Side-chain replacements in a nanobody against a Pseudomonas syringae response regulator/TPR domain protein

Target sequence: MMKSVASMTDDPAILEASKAAVDFNLQGVRSYKAGNLPEAQAFFRSALGLQPKNISIVLNMVQSLLHPGQNLGQAAIDECRASLTTLGKIPDSDARYERYQKLRERAFGA

Starting nanobody (VHH): QVQLQESGGGLVQAGGSLRLSCAASGITISTNYMAWYRQTPGKQRERIAIIAIEGPTQYVDSVKGRFTISRDDAKNTMYLQMNSLIPEDTAVYYCNLIRTRGGSATEFWGRGTQVTVSS

In silico complex, binder last:
Amino acid sequence: MMKSVASMTDDPAILEASKAAVDFNLQGVRSYKAGNLPEAQAFFRSALGLQPKNISIVLNMVQSLLHPGQNLGQAAIDECRASLTTLGKIPDSDARYERYQKLRERAFGA
Amino acid sequence: QVQLQESGGGLVQAGGSLRLSCAASGITISTNYMAWYRQTPGKQRERIAIIAIEGPTQYVDSVKGRFTISRDDAKNTMYLQMNSLIPEDTAVYYCNLIRTRGGSATEFWGRGTQVTVSS
Repeated sequence: MMKSVASMTDDPAILEASKAAVDFNLQGVRSYKAGNLPEAQAFFRSALGLQPKNISIVLNMVQSLLHPGQNLGQAAIDECRASLTTLGKIPDSDARYERYQKLRERAFGA
Repeated sequence: QVQLQESGGGLVQAGGSLRLSCAASGITISTNYMAWYRQTPGKQRERIAIIAIEGPTQYVDSVKGRFTISRDDAKNTMYLQMNSLIPEDTAVYYCNLIRTRGGSATEFWGRGTQVTVSS
């Protein structure tokens, strides 16, 4: 018997929002690698508006805001903290856990 | 009571241009994600352009460079400028609004407007 789990992933609106979030995040990564941090941040914000609890997107956003080529102003710190608070704690077993811990220490230790 | 109304469709020769409009009522477009979809008979509806709350846009490859999504917040209206039209662009075009709240999403749709590109 082929049976999909009836869940939020089967909802057409949530599925389309997830696809759009992936597309915006990929553009953010490309802009980040190209050194255009304001553009990268705009794309990551667009992705987070659709998926605010996506671990990878939150970490990409935080990393872009804390980039050494930028002034670490209070607005950037507040945005990092807000995004990390919305995400919450992630499992110790997640492959991204070490990256999460380092970025969280930088955002809340400043 | 959210309503999205498309206009501007019609018949156009290949190489021509059209501008589609989507007027919204009952909801503010500047605080929501807006998109254009299109559908040909027998195929699934596909998103061809999206504009985010902060203004970033995305396009599918088949329309990139030819189509431009934009919005006028004062008129509460989204647009699709369609240039260099080809017969493969023939479809019903739908306006879409995505409202997100706390990780959930709701979509609103217009009734669609027909675009027919003749060779």

The site lay on helices of the target, a response regulator/TPR domain protein from Pseudomonas syringae, and ran from Pro12 to Gln27 and from Ala42 to Leu50. Residues are numbered sequentially along each chain, without an antibody numbering scheme. All structures and binding changes described here were predicted by computation, not observed.

In the starting complex, the nanobody's Tyr33, Ile50 and Ala52 gathered around the target's Phe24. Nearby, its Pro56 met the target's Ala42 and Phe43, and its Gln58 met Asp23 and Gln27. The framework residues Tyr37 and Arg47 engaged the target's Glu16, with Arg47 also reaching Asp23, while CDR3 touched the target at Ala13, Gly49 and Leu50. Each step made one replacement in the working design, meaning the best sequence up to that point, and was judged against it.

Step 1. The replacement examined was tyrosine 33 to tryptophan, in CDR1, and the prediction was greatly reduced binding. Tyr33 had lain against the target's Phe24, Ser46, Gly49 and Leu50 and formed a hydrogen bond to the backbone of Ser46. With tryptophan, the complex could not be modelled reliably. The indole ring is larger and has no hydroxyl, so it may have been unable to reproduce either the fit or the bond. Tyrosine was retained.

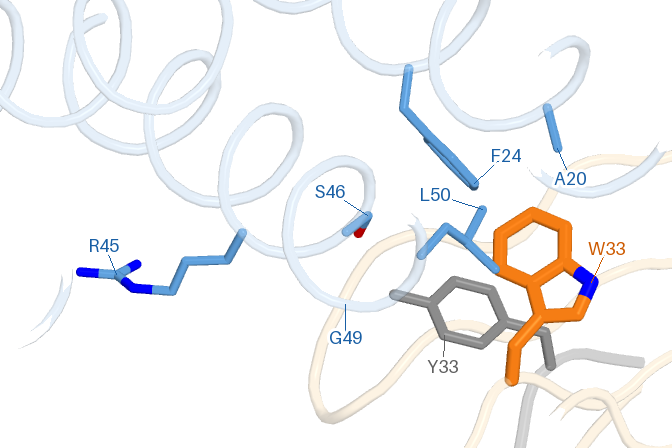
Tyrosine 33 to tryptophan, with the old side chain in gray, the new one in orange and the target's residues, including Phe24, Ser46, Gly49 and Leu50, in blue. Only one of the repeated predictions is pictured each time, with dashes for its possible hydrogen bonds; some don't hold up in repeat predictions, and the text doesn't count them.

Step 2. Introducing isoleucine 50 to leucine, in CDR2, brought a steep decline in predicted binding. Ile50 had rested against the target's Phe24, whereas the leucine variant found no dependable binding position. The two residues match in size and are both hydrophobic, but isoleucine branches one carbon nearer the backbone. This suggested that shape mattered here, and isoleucine stayed.

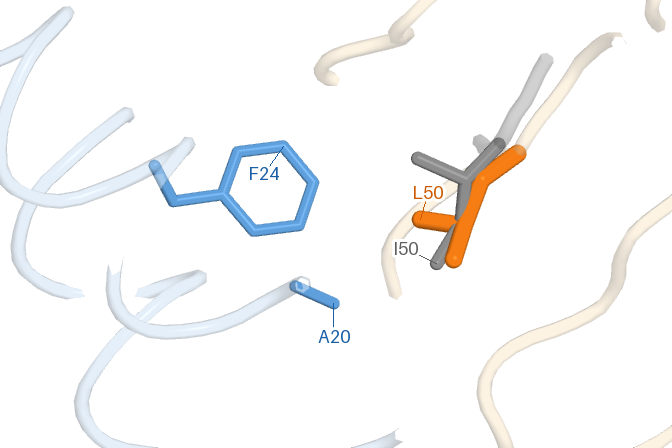
Isoleucine 50 to leucine, shown with the target's Ala20 and Phe24.

Step 3. Following the replacement of isoleucine 50 with phenylalanine, the nanobody was expected to bind far less tightly. An aromatic ring can in principle pair with the target's Phe24, but no trustworthy arrangement of the complex emerged. Taken with the leucine result, this implied that the space beside Phe24 suited the particular outline of isoleucine, and that hydrophobicity alone was not enough. The working design was unchanged.

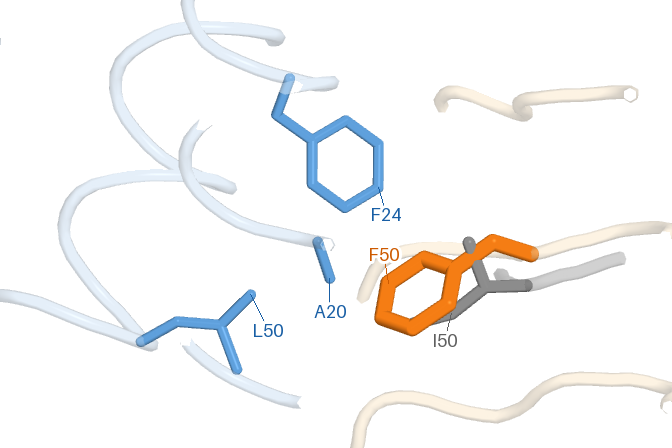
Isoleucine 50 to phenylalanine, shown with the target's Ala20, Phe24 and Leu50.

Step 4. After glutamate 54 was changed to glutamine, in CDR2, the computed affinity was much higher. Glu54 had only grazed the target's Arg45 and Ser46, and Gln54 made no persistent contact, so the contacts did not explain the gain. The replacement removed a negative charge while preserving size. One possibility is that the carboxylate had been partly shielded from water at the edge of the interface without forming a compensating salt bridge. Gln54 entered the working design.

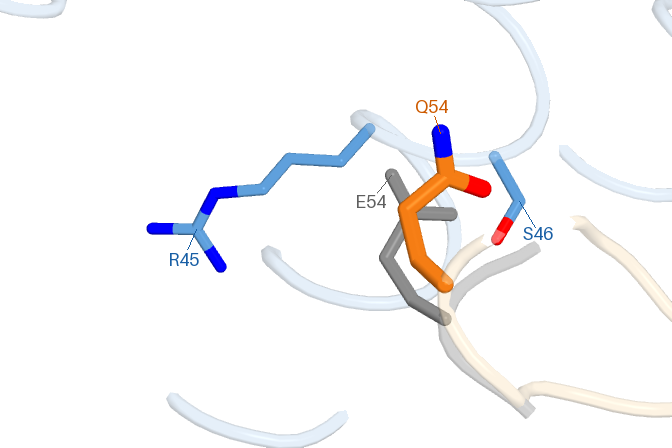
Glutamate 54 to glutamine, shown with the target's Arg45 and Ser46.

Step 5. For glycine 103 to aspartate, in CDR3, the prediction was reduced binding. Gly103 had brushed the target's Ile14, and aspartate made similarly faint contact with Ile14 and Met8. Elsewhere, the nanobody's Gln54 gained a hydrogen bond to the target's Ser46. These small changes did not account for the loss. A charge beside nonpolar residues may have been unfavorable, or the loop may have relied on the backbone freedom of glycine. Glycine was kept.

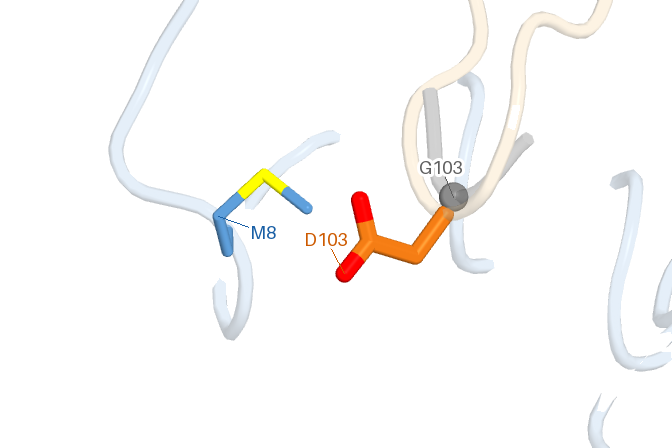
Glycine 103 to aspartate, shown with the target's Met8.

Step 6. Introducing tyrosine 33 to leucine produced a large drop in predicted binding. The placement of the nanobody became too uncertain for new contacts to be assigned. Leucine is hydrophobic enough for the target's Phe24 and Leu50, but it is shorter than tyrosine, lacks the flat ring and cannot donate a side-chain hydrogen bond to the backbone of Ser46. Any of these differences could have contributed, and the replacement was not adopted.

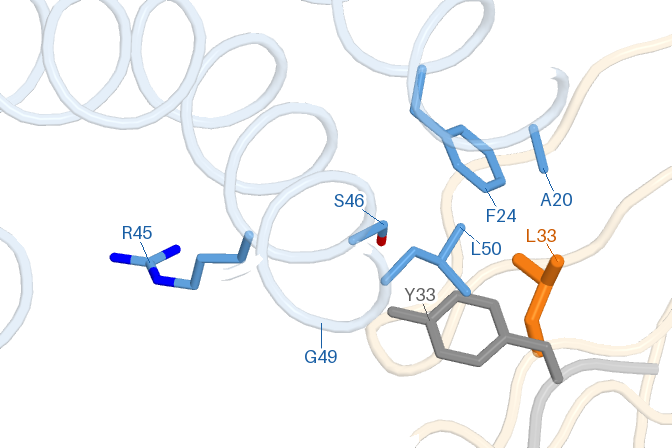
Tyrosine 33 to leucine, shown with target residues including Phe24, Ser46, Gly49 and Leu50.

Step 7. Following the replacement of glutamine 58 with leucine, in CDR2, the nanobody was predicted to bind more tightly. In the working design, Gln58 had touched the target's Asp23 and Phe24. Leucine kept those contacts and extended them to Gln27 and Phe43, while the nanobody's Gln54 gained a hydrogen bond to the target's Ser46. A nonpolar side chain plausibly suited this aromatic surface better than an amide, which is more costly to withdraw from water. Leu58 was carried forward alongside Gln54.

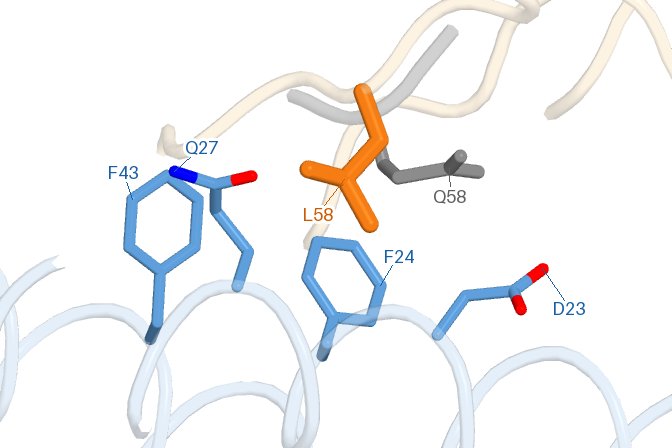
Glutamine 58 to leucine, shown with the target's Asp23, Phe24, Gln27 and Phe43.

Step 8. After glutamine 54 was changed to histidine, the computed affinity was about the same. The hydrogen bond from Gln54 to the target's Ser46 disappeared, and the histidine leaned against Arg45 instead. Either the two interactions were of similar value or neither contributed much. Histidine, like glutamine, carries no negative charge, which was consistent with the reading of step 4. Glutamine remained in the working design.

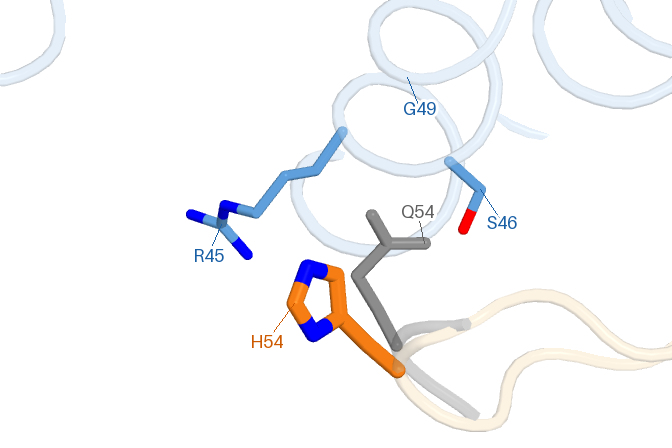
Glutamine 54 to histidine, shown with the target's Arg45, Ser46 and Gly49.

Step 9. For glutamine 54 to alanine, the prediction was essentially no effect on binding. Alanine gave up the hydrogen bond to the target's Ser46 and made no lasting contact in its place, so that bond appeared dispensable. Since glutamine, histidine and alanine performed alike, the gain in step 4 most likely came from removing glutamate and owed little to the residue that replaced it. Gln54 was left in place.

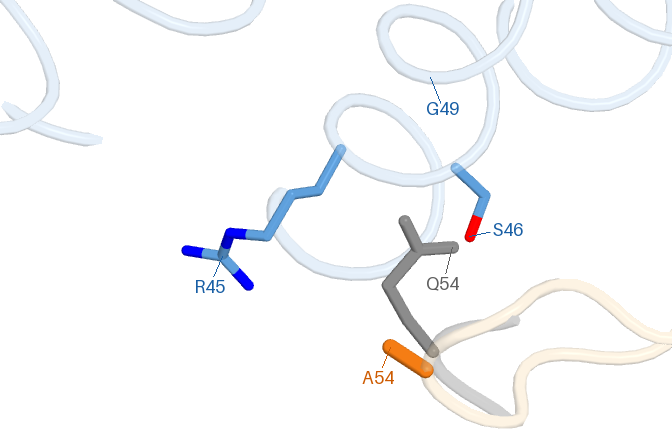
Glutamine 54 to alanine, shown with the target's Arg45, Ser46 and Gly49.

Step 10. Introducing tyrosine 33 to isoleucine led to a sharp fall in predicted binding. Isoleucine still touched the target's Phe24 and Leu50, but it lost contact with Ser46 and Gly49, along with the backbone hydrogen bond. The nanobody's Arg47 also lost its contact with the target's Ala20. Covering the hydrophobic residues seemed to be only part of the role of Tyr33, and the shorter side chain apparently could not reach the rest. Tyrosine was again retained.

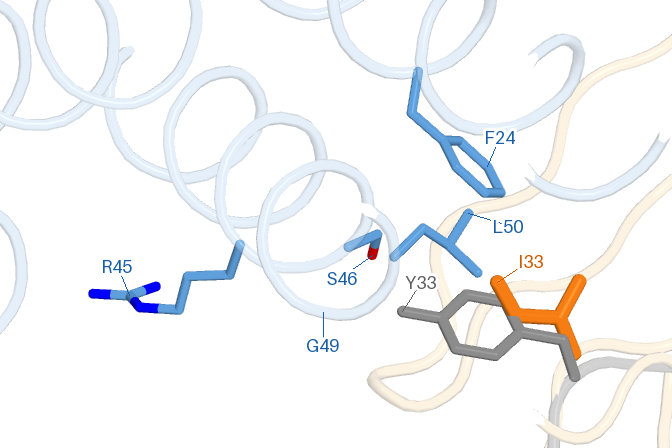
Tyrosine 33 to isoleucine, shown with target residues including Phe24, Ser46, Gly49 and Leu50.

Step 11. Following the replacement of leucine 58 with valine, the nanobody was expected to bind about as tightly as the working design. Valine preserved the contacts with the target's Asp23, Phe24 and Gln27 but fell short of Phe43. Elsewhere, the nanobody's Pro56 gained contact with the target's Ser46, and its Thr100 lost a hydrogen bond to the backbone of Gly49. The benefit at position 58 therefore seemed to depend more on nonpolar character than on reaching Phe43. Leucine stayed.

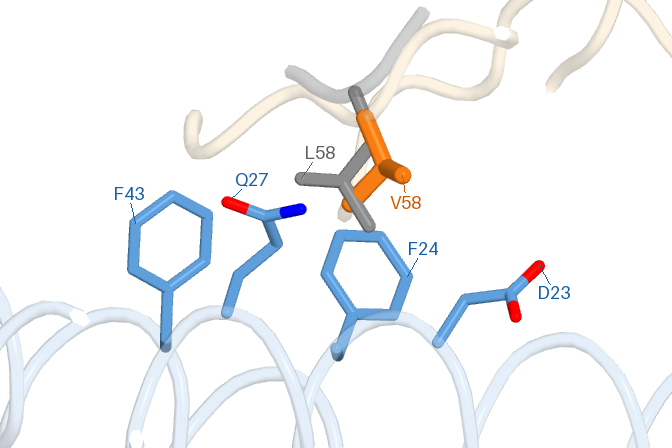
Leucine 58 to valine, shown with the target's Asp23, Phe24, Gln27 and Phe43.

Step 12. After tyrosine 33 was changed to histidine, the computed affinity was much lower. Histidine kept the contacts with the target's Phe24 and Leu50 and even the hydrogen bond to the backbone of Ser46, but it no longer fitted closely against Ser46 and Gly49. The nanobody's Gln54 also lost its bond to Ser46, although step 9 had suggested that this mattered little. A ring and a hydrogen bond were thus insufficient, probably because the smaller, more polar imidazole covered less of the site. The variant was set aside.

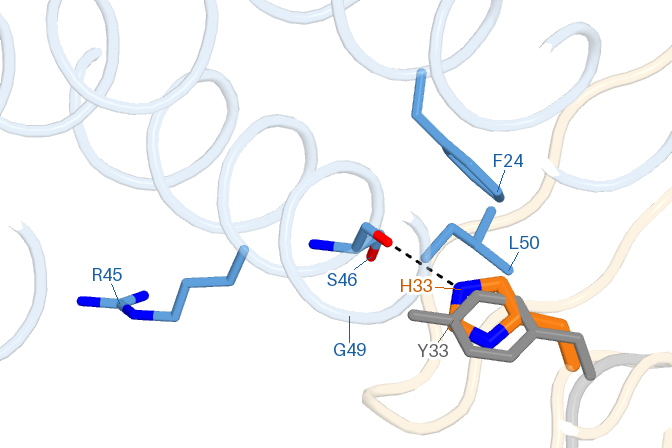
Tyrosine 33 to histidine, shown with target residues including Phe24, Ser46, Gly49 and Leu50.

Step 13. For tyrosine 33 to glutamine, the prediction was severely reduced binding. No well-defined complex was obtained. Glutamine can donate a hydrogen bond, but its flexible, polar chain offers no broad face to the target's Phe24, Gly49 and Leu50. The results at this position together suggested that tyrosine, which was kept, supplied ring surface, length and hydrogen bonding in a combination the alternatives could not match.

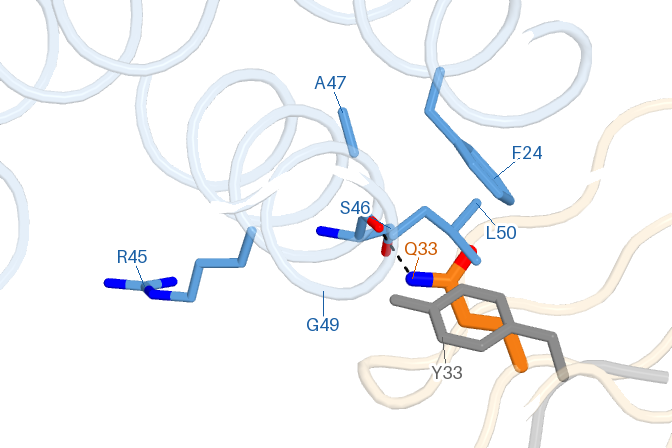
Tyrosine 33 to glutamine, shown with target residues including Phe24, Ser46, Gly49 and Leu50.

Step 14. Introducing glutamate 107 to leucine, in CDR3, gave an improvement in predicted binding. Both side chains lay against the target's Ala13 and Glu16, so the difference appeared to be one of chemistry. Glu107 had placed a negative charge next to that of Glu16. Leucine presumably relieved this repulsion and better matched the methyl group of Ala13 and the aliphatic part of Glu16. Leu107 joined Gln54 and Leu58 in the working design.

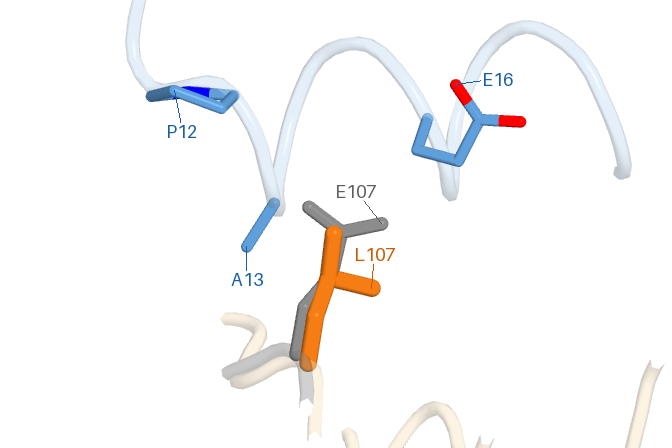
Glutamate 107 to leucine, shown with the target's Pro12, Ala13 and Glu16.

Step 15. Following the replacement of alanine 52 with valine, in CDR2, the nanobody was predicted to bind much less tightly. Ala52 had sat closely against the target's Phe24 and Ser46. Valine, although larger, lost Phe24 and retained only a glancing contact with Ser46. When added bulk yields less contact, a likely cause is that the side chain does not fit and holds the surfaces apart. Alanine was retained.

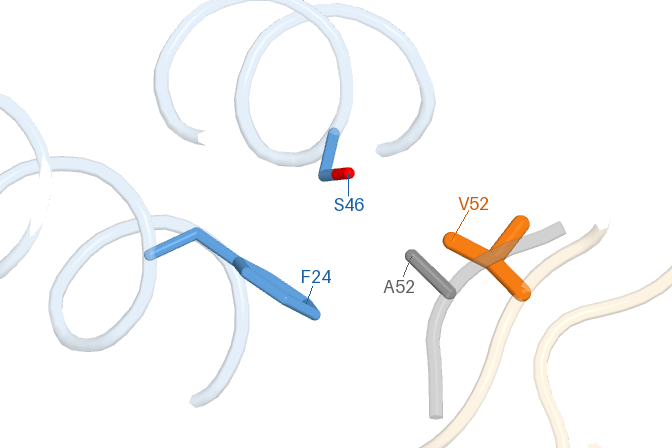
Alanine 52 to valine, shown with the target's Phe24 and Ser46.

Step 16. After leucine 107 was changed to proline, the computed affinity was lower. Proline kept contact with the target's Ala13 but exchanged Glu16 for Asp11 and Ile14. The effects spread through the interface. The nanobody's Arg47 gained a hydrogen bond to the backbone of the target's Glu16, and its Trp109 met Ala13. However, its Tyr37 lost the hydrogen bond to Glu16, its Leu58 lost Phe43 and its Ala105 lost Ala13. The constrained backbone of proline may have reshaped CDR3 and shifted the nanobody on the site. Leucine was kept.

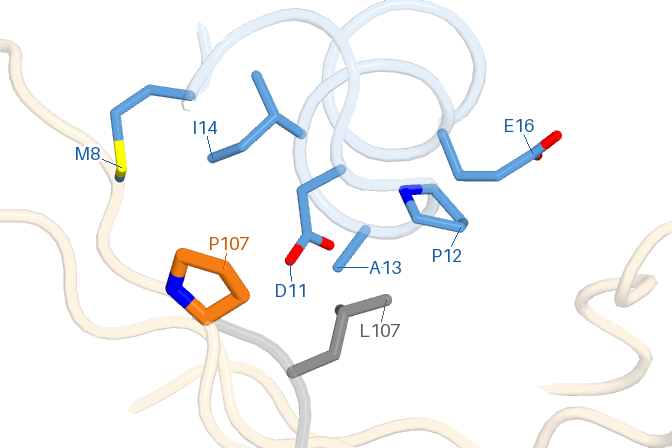
Leucine 107 to proline, shown with target residues including Asp11, Ala13, Ile14 and Glu16.

The best design overall was the one reached in step 14, which carried glutamate 54 to glutamine, glutamine 58 to leucine and glutamate 107 to leucine. It was predicted to bind far better than the starting nanobody, and its interface was modelled with confidence.

Final nanobody: QVQLQESGGGLVQAGGSLRLSCAASGITISTNYMAWYRQTPGKQRERIAIIAIQGPTLYVDSVKGRFTISRDDAKNTMYLQMNSLIPEDTAVYYCNLIRTRGGSATLFWGRGTQVTVSS

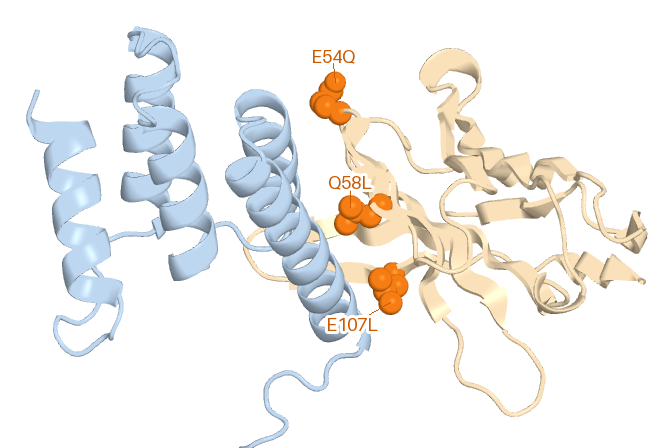
The whole final complex, with the target in pale blue, the nanobody in pale orange and the side chains that differ from the start as orange spheres.

The predictions favored a closely fitted core around the target's Phe24. On the binder, this meant tyrosine at 33 to span Phe24, Gly49 and Leu50 and bond to the backbone of Ser46, isoleucine at 50, and a residue as small as alanine at 52. Every replacement tried at these positions was strongly disfavored, even a conservative one. The binder's Tyr37 and Arg47 supplied polar partners for the target's acidic residues, and Pro56, Thr100 and Ala105 completed the interface, but none of these was varied, so their importance remained untested.

Around that core, the predictions favored uncharged side chains on the binder: leucine or valine at 58 beside the target's Phe24, leucine at 107 against Ala13 and Glu16, and glutamine, histidine or alanine at 54. The choices to avoid were glutamate at 54 or 107, aspartate in place of glycine at 103, proline in place of leucine at 107, and changes of size or shape in the core.